The target, UPF0235 protein Zymop_0454 from Zymomonas: MTHSEMNTDALPYTPVADGIRIALRVTARASKTGFTQLDKDSSGRGLFRIRVAAPPVEGASNKNLMAYLSKQFSVSKTAVSIDSGEHSKIKIIHITGNAPELSQIADKVISKIS

The starting binder, a 119-residue nanobody: QVQLQESGGGLVQAGGSLRLSCAASGFTVSTYMMGWYRQAPGKEREFVAAIIWNGGTFYADSVKGRFTISRDNAKNTVYLQMNSLKPEDTAVYYCAALIYEFGIIYRYWGQGTQVTVSS

This is the structural model for those sequences.
């Protein structure tokens, strides 16, 4: 067969004026924090699936997630905020910064988990 | 459409080198993300290397320092130079293009080229 195969996913981030907005599905109680795969919610929105290593203490998962994201995207912790889903496994995260540079980092994550 | 054709695979002794090529048609390789992935028998496909539109490159930890991804925009072709090959590099190597449009990731895969590294 000489034809290339194709598949599709929904993009799990959107560039915005002052950075990017990323969509996550979070799994807590992992042994190691990291992105694992691309995912979708029930409406078809693209998500990064991410596992978070955290103790069983209220708020620890969000704290560790935010620290991990600040390191991954090379931004200060104050540049990372939860726009929605603070108490949900599905979260929308705002990362303040240079949108093209942050988008490149998101693209790198996508390529590694593809 | 989009087509990706890998070549350059073969049998090589450990410590040897190979250069894989991925000829692309239907799009311009410098516009999107191009990558190499590999799949050994009984294992999941894994990321090897990628090059993005501005020339930035990324590698899996297992190949850093040994493999180099590059592209030739005039030939619309992406390469993977593989040096210091090890038996654990044995796999089918796939070229891939990730094309982002309208909030959708379109992933195109080549047919693969076999690399076998003998000890």
């Amino acid at each position: 067969m000489t034809h290339s195969e194709m598949n599709t996913d929904a993009l799990p981030y959107t560039p915005v004026a002052d950075g990017i907005r990323i969509a996550l599905r979070v799994t807590a109680r992992a042994s190691k924090t990291g992105f694992t795969q691309l995912d979708k919610d029930s409406s078809g929105r693209g998500l990064f699936r991410i596992r978070v290593a955290a103790p069983p203490v209220e708020g620890a998962s969000n704290k560790n997630l935010m620290a991990y994201l600040s390191k991954q995207f090379s931004v200060s912790k104050t540049a990372v905020s939860i726009d929605s889903g603070e108490h949900s496994k599905i979260k929308i995260i705002h990362i303040t910064g240079n949108a093209p540079e942050l988008s490149q980092i998101a693209d790198k994550v996508i390529s590694k988990i593809s | 459409q989009v087509q990706l054709q890998e070549s350059g695979g073969g049998l090589v002794q450990a410590g040897g080198s190979l250069r894989l090529s991925c000829a692309a048609s239907g799009f311009t390789v410098s516009t999107y993300m191009m990558g190499w992935y590999r799949q050994a028998p009984g294992k999941e496909r894994e990321f090897v290397a990628a090059i993005i539109w501005n020339g930035g490159t990324f590698y899996a930890d297992s190949v850093k320092g040994r493999f180099t991804i590059s592209r030739d925009n005039a030939k619309n072709t992406v390469y993977l130079q593989m040096n210091s090959l090890k038996p654990e590099d044995t796999a089918v190597y796939y070229c891939a293009a990730l094309i982002y449009e309208f909030g959708i990731i379109y992933r195109y895969w080549g047919q693969g080229t076999q690399v076998t590294v003998s000890s």

The site had two parts. The target's N-terminal stretch paired with the nanobody's CDR3 and adjoining framework through backbone hydrogen bonds. Its mostly helical C-terminal end, from Gln104 to Ser114, lay against side chains from the framework and all three CDRs.

All structures and binding outcomes here were computed, and none was measured. Each variant carried one swap in the template, meaning the best binder up to that point. Numbering runs sequentially along each chain and follows no antibody scheme.

## Variant 1: Gly103

Introducing tryptophan in place of Gly103 gave a decline in predicted binding. This CDR3 glycine had shared a backbone hydrogen bond with target Leu11, whereas the variant could not be placed reliably on the target. A side chain may have crowded that close approach or strained the loop.

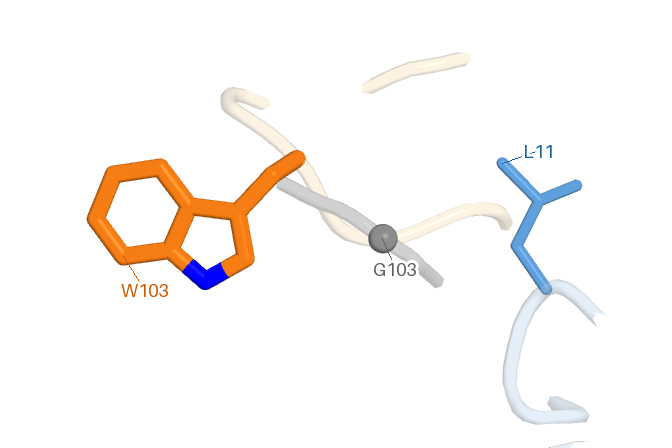
Tryptophan (new, orange) in place of Gly103 (old, gray), overlaid on the template's pose, with target Leu11 in blue. Only one of the repeated predictions is pictured each time, with dashes for its possible hydrogen bonds; the text follows the consensus of the predictions, so the two can differ.

## Variant 2: Ile52

With leucine in place of Ile52, modelled affinity was higher than the template's. Both side chains rested against target Gln104 from CDR2. Elsewhere, binder Tyr106 picked up target Met6, while binder Gln111 lost its packing against target Thr2. Moving the side-chain branch away from the backbone may have eased the fit, though the contacts left the cause unclear. This variant became the template.

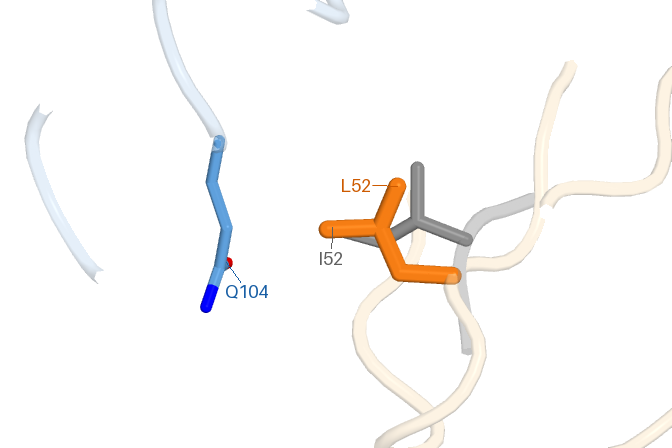
Leucine in place of Ile52, beside target Gln104.

## Variant 3: Tyr100

Once serine stood in place of Tyr100, the nanobody was predicted to be a much weaker binder. The tyrosine had bridged both parts of the site, touching target Leu11 and Asp107 and hydrogen-bonding to the latter. No dependable complex emerged with serine, which kept a hydroxyl but presumably lacked the reach and surface of the ring.

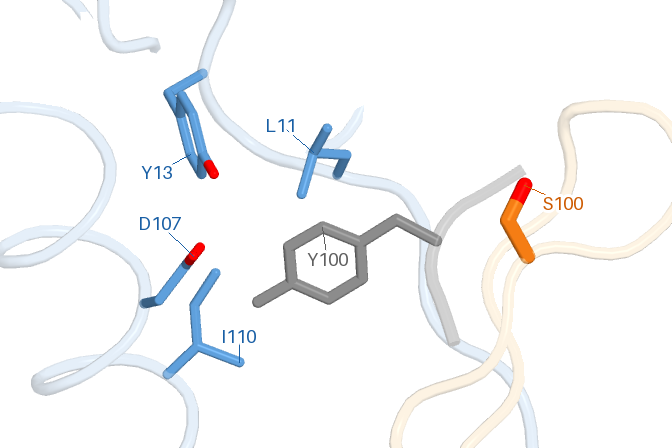
Serine in place of Tyr100, overlaid on the template's pose, with target Leu11, Tyr13, Asp107 and Ile110.

## Variant 4: Gly103

The outcome of valine in place of Gly103 was a large loss of computed binding. The template's backbone bond to target Leu11 gave way to an uncertain binding mode. Valine is much smaller than tryptophan, so the two results together suggested that even a modest side chain was unwelcome here.

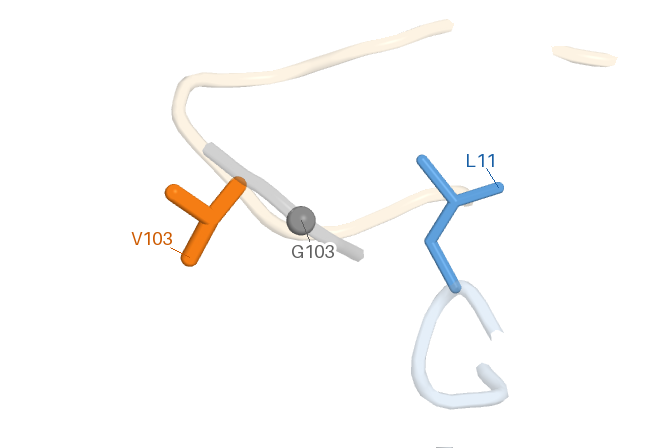
Valine in place of Gly103, superimposed on the template's pose near target Leu11.

## Variant 5: Phe58

For the variant with tryptophan in place of Phe58, predicted binding strength shrank. The CDR2 phenylalanine had lain against Lys108 on the target's helix. The variant docked differently, with its tryptophan meeting target Pro15, Ala99 and Pro100. The larger ring may not have fitted the original spot, and the new contacts apparently did not compensate.

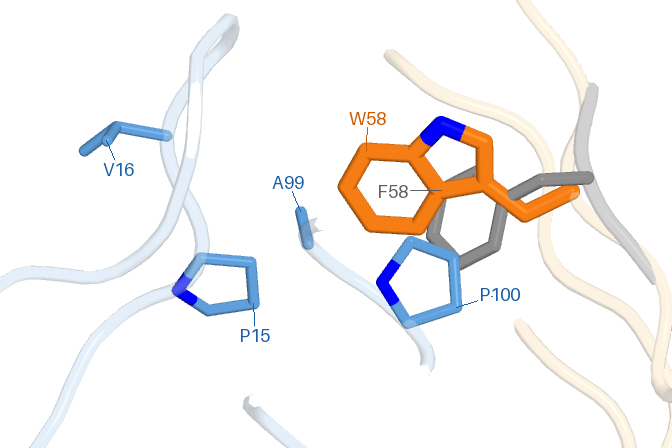
Tryptophan in place of Phe58, with the template overlaid on the new pose beside target Pro15, Val16, Ala99 and Pro100.

## Variant 6: Arg107

Binding was modelled for asparagine in place of Arg107, and the result was a heavy loss relative to the template. This CDR3 arginine had paired its backbone with target Asn7 while touching and hydrogen-bonding to target Ser114. The variant had no convincing placement. Asparagine was probably too short to link the two ends of the target, and it also removed a positive charge near target Asp9.

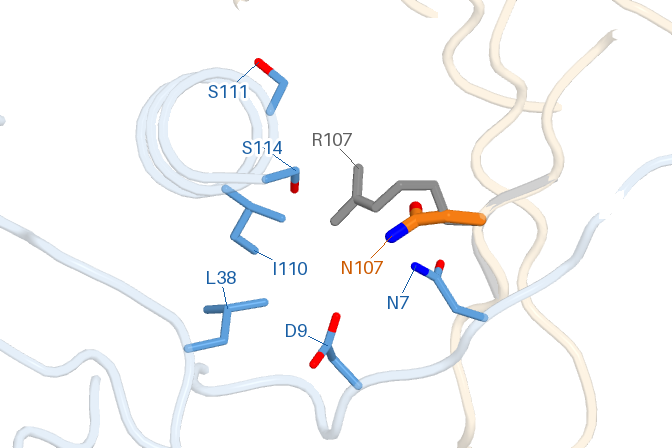
Asparagine in place of Arg107, overlaid on the template's pose, with target residues including Asn7, Asp9 and Ser114.

## Variant 7: Gly103

Putting tyrosine in place of Gly103 brought a steep decline in expected binding. Glycine had held the backbone against target Leu11, but with tyrosine the complex was unresolved. With three different side chains faring poorly, the likeliest reading was that the loop needed glycine's small size or its unusual range of backbone angles.

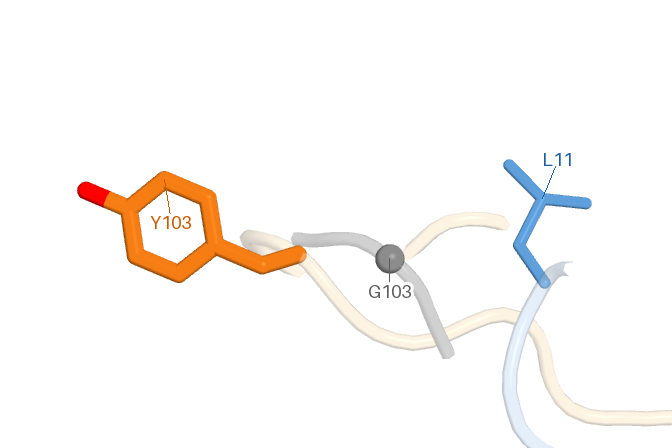
Tyrosine in place of Gly103, laid over the template's pose next to target Leu11.

## Variant 8: Ile105

With glycine in place of Ile105, computed affinity was far lower than the template's. The isoleucine had made a backbone hydrogen bond with target Asp9 and nestled against that residue, Leu11 and Ile110. No trustworthy arrangement was found for the variant. Glycine can form the same backbone bond, so lost hydrophobic packing and a floppier CDR3 were the more plausible causes.

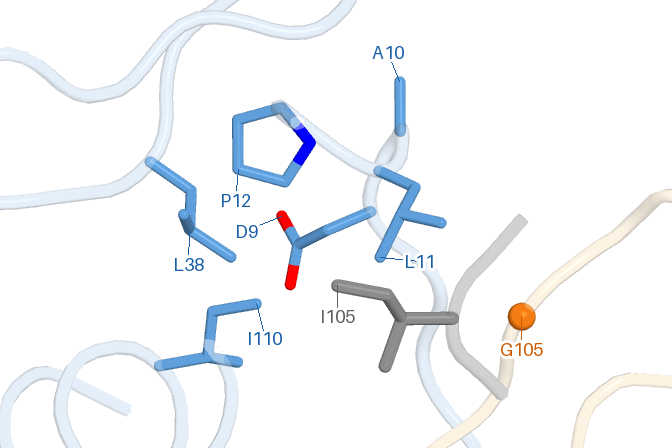
Glycine in place of Ile105, overlaid on the template's pose, with target residues including Asp9, Leu11 and Ile110.

## Variant 9: Phe58

Once leucine was introduced in place of Phe58, the modelled binding became much weaker. Where the phenyl ring had leaned on target Lys108, the variant offered no contacts that could be trusted. A flat ring suits the hydrocarbon stem of a lysine, and since tryptophan had also fallen short, both shape and size seemed to matter.

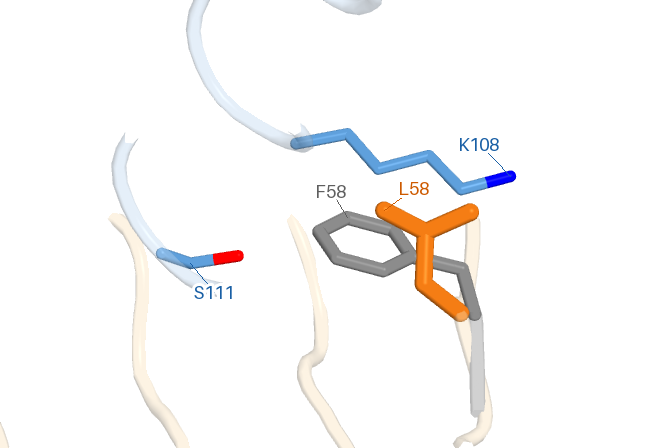
Leucine in place of Phe58, superimposed on the template's pose with target Lys108 and Ser111.

## Variant 10: Arg107

The predicted outcome of glycine in place of Arg107 was a severe loss of binding. The swap removed the side chain that had reached target Ser114, and the complex was too uncertain to show whether backbone pairing with target Asn7 survived. As with asparagine, this pointed to a need for arginine's length, its charge or both.

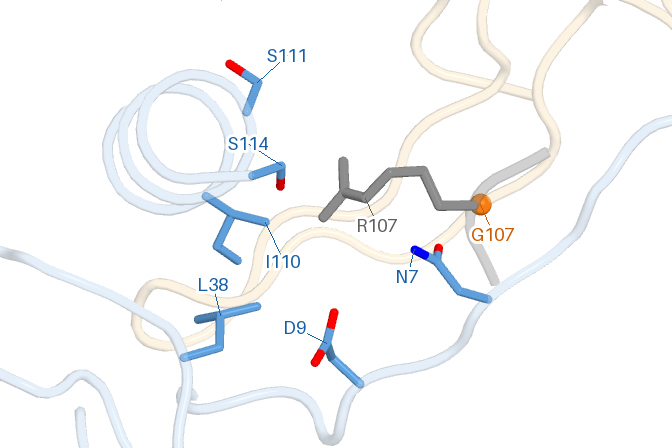
Glycine in place of Arg107, laid over the template's pose, with target residues including Asn7, Asp9 and Ser114.

## Variant 11: Phe102

For the variant with glycine in place of Phe102, computed binding strength grew. Neither residue kept a consistent contact with the target, although binder Phe58 gained one with target Ser111. Direct contacts therefore explained little. Glycine may have helped CDR3 turn just ahead of the segment that paired with the target. The swap joined Leu52 in the template.

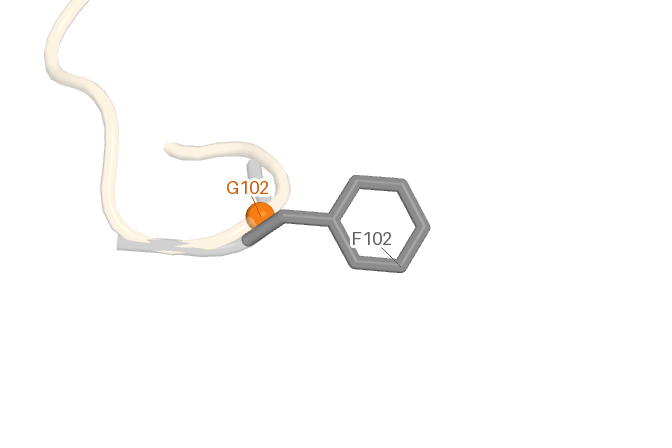
Glycine in place of Phe102, with no target residue near enough to show.

## Variant 12: Tyr106

When binding was computed for asparagine in place of Tyr106, the result was a large loss against the template. The tyrosine had covered Met6 and Thr8 on the target's N-terminal strand, and the variant found no well-defined position. A short, polar amide probably could not replace the broad ring that reinforced the strand pairing.

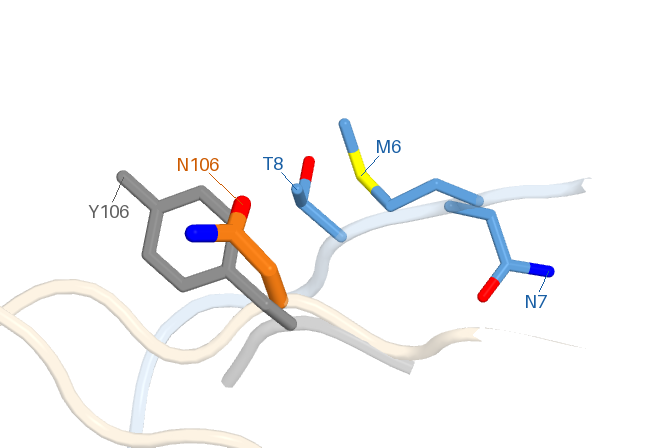
Asparagine in place of Tyr106, overlaid on the template's pose with target Met6, Asn7 and Thr8.

## Variant 13: Ile105

Introducing leucine in place of Ile105 produced a sharp decline in predicted binding. Isoleucine had fitted against target Asp9, Leu11 and Ile110, yet its isomer yielded no reliable complex. Hydrophobicity alone was apparently not enough. Isoleucine branches at the beta carbon, which favors an extended backbone and may also have matched this patch more closely.

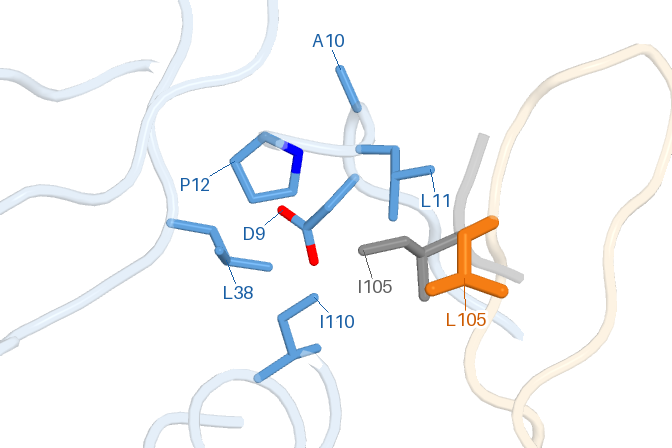
Leucine in place of Ile105, superimposed on the template's pose, with target residues including Asp9, Leu11 and Ile110.

## Variant 14: Met33

With histidine in place of Met33, expected affinity was much lower than the template's. The CDR1 methionine had rested against Asp107 on the target's helix, while the variant's docking remained uncertain. Histidine could in principle hydrogen-bond to an aspartate, but its rigid ring may have been unable to settle where the flexible methionine had.

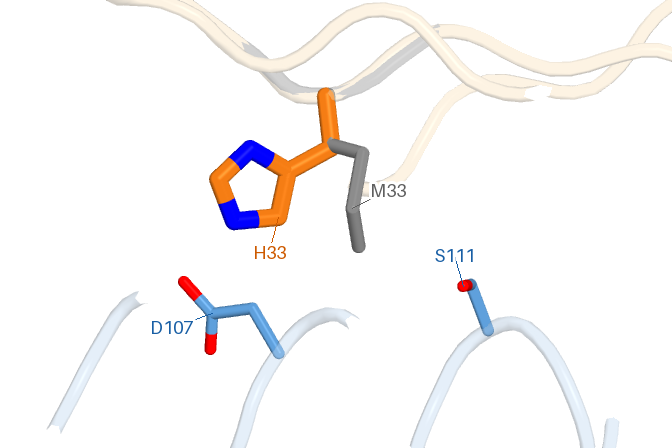
Histidine in place of Met33, laid over the template's pose with target Asp107 and Ser111.

## Variant 15: Leu52

Once phenylalanine stood in place of Leu52, the nanobody was predicted to be a tighter binder. Leucine had touched only Gln104 on the target, and the ring kept that contact while adding Asp107 and Lys108. It thus reached the next turn of the helix, a plausible source of the gain. Phe52 was carried forward with Gly102.

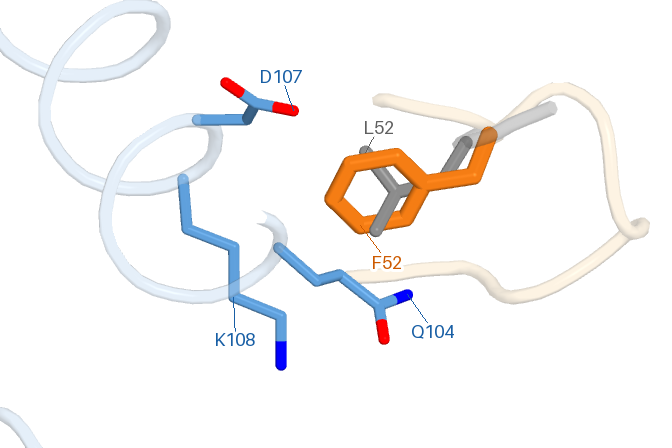
Phenylalanine in place of Leu52, beside target Gln104, Asp107 and Lys108.

## Variant 16: Tyr32

The outcome of lysine in place of Tyr32 was a gain in modelled binding. Neither side chain engaged the target consistently from this CDR1 position, and the neighboring binder Met33 lost a contact with target Ser111. The contacts did not account for the improvement, which might have reflected a change in loop shape or surface charge. Lys32 was kept.

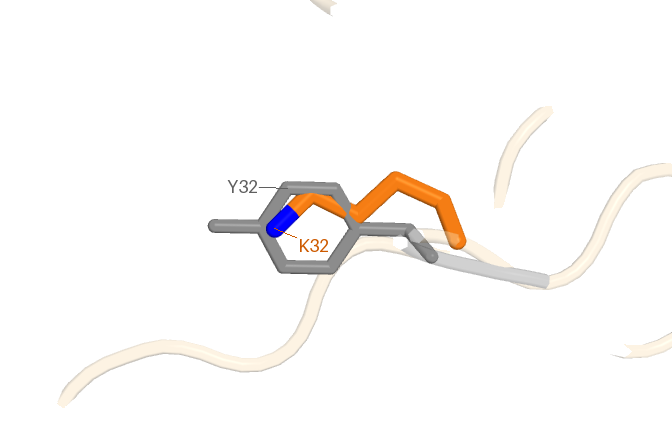
Lysine in place of Tyr32, with no target residue close enough to appear.

## The resulting design

The best design combined Lys32, Phe52 and Gly102, and its predicted binding was far better than that of the starting nanobody.

Its sequence: QVQLQESGGGLVQAGGSLRLSCAASGFTVSTKMMGWYRQAPGKEREFVAAIFWNGGTFYADSVKGRFTISRDNAKNTVYLQMNSLKPEDTAVYYCAALIYEGGIIYRYWGQGTQVTVSS

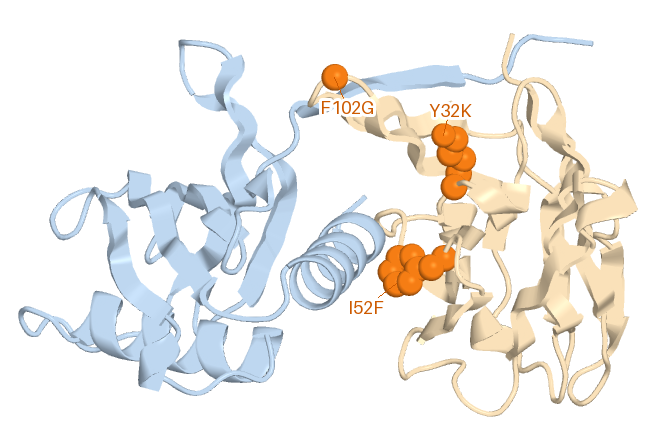
The whole final complex, with the target in pale blue, the binder in pale orange and the side chains that differ from the start as orange spheres.

The predictions favored a binder that held both ends of this target together. Binder Gly103, Ile105, Arg107 and Trp109 paired their backbones with target Leu11, Asp9, Asn7 and Glu5, respectively. Within CDR3, the preferred residues were a tyrosine at 100 reaching target Leu11 and Asp107, glycine at 103, beta-branched isoleucine at 105, a broad ring at 106, and a long, positive arginine at 107, which in the final complex met target Ser114 and formed a salt bridge with target Asp9.

Against the target's helix, they favored flexible methionine at binder position 33 and phenylalanine at 52 and 58, alongside framework Tyr37 and Phe47, which were never varied. Away from direct contact, glycine at 102 and lysine at 32 helped for less certain reasons. The swaps to avoid, by these predictions, were adding a side chain at 103, shortening those at 100, 105, 106 or 107, and putting histidine at 33. Even conservative-looking choices, namely leucine at 105 and leucine or tryptophan at 58, were predicted to weaken binding.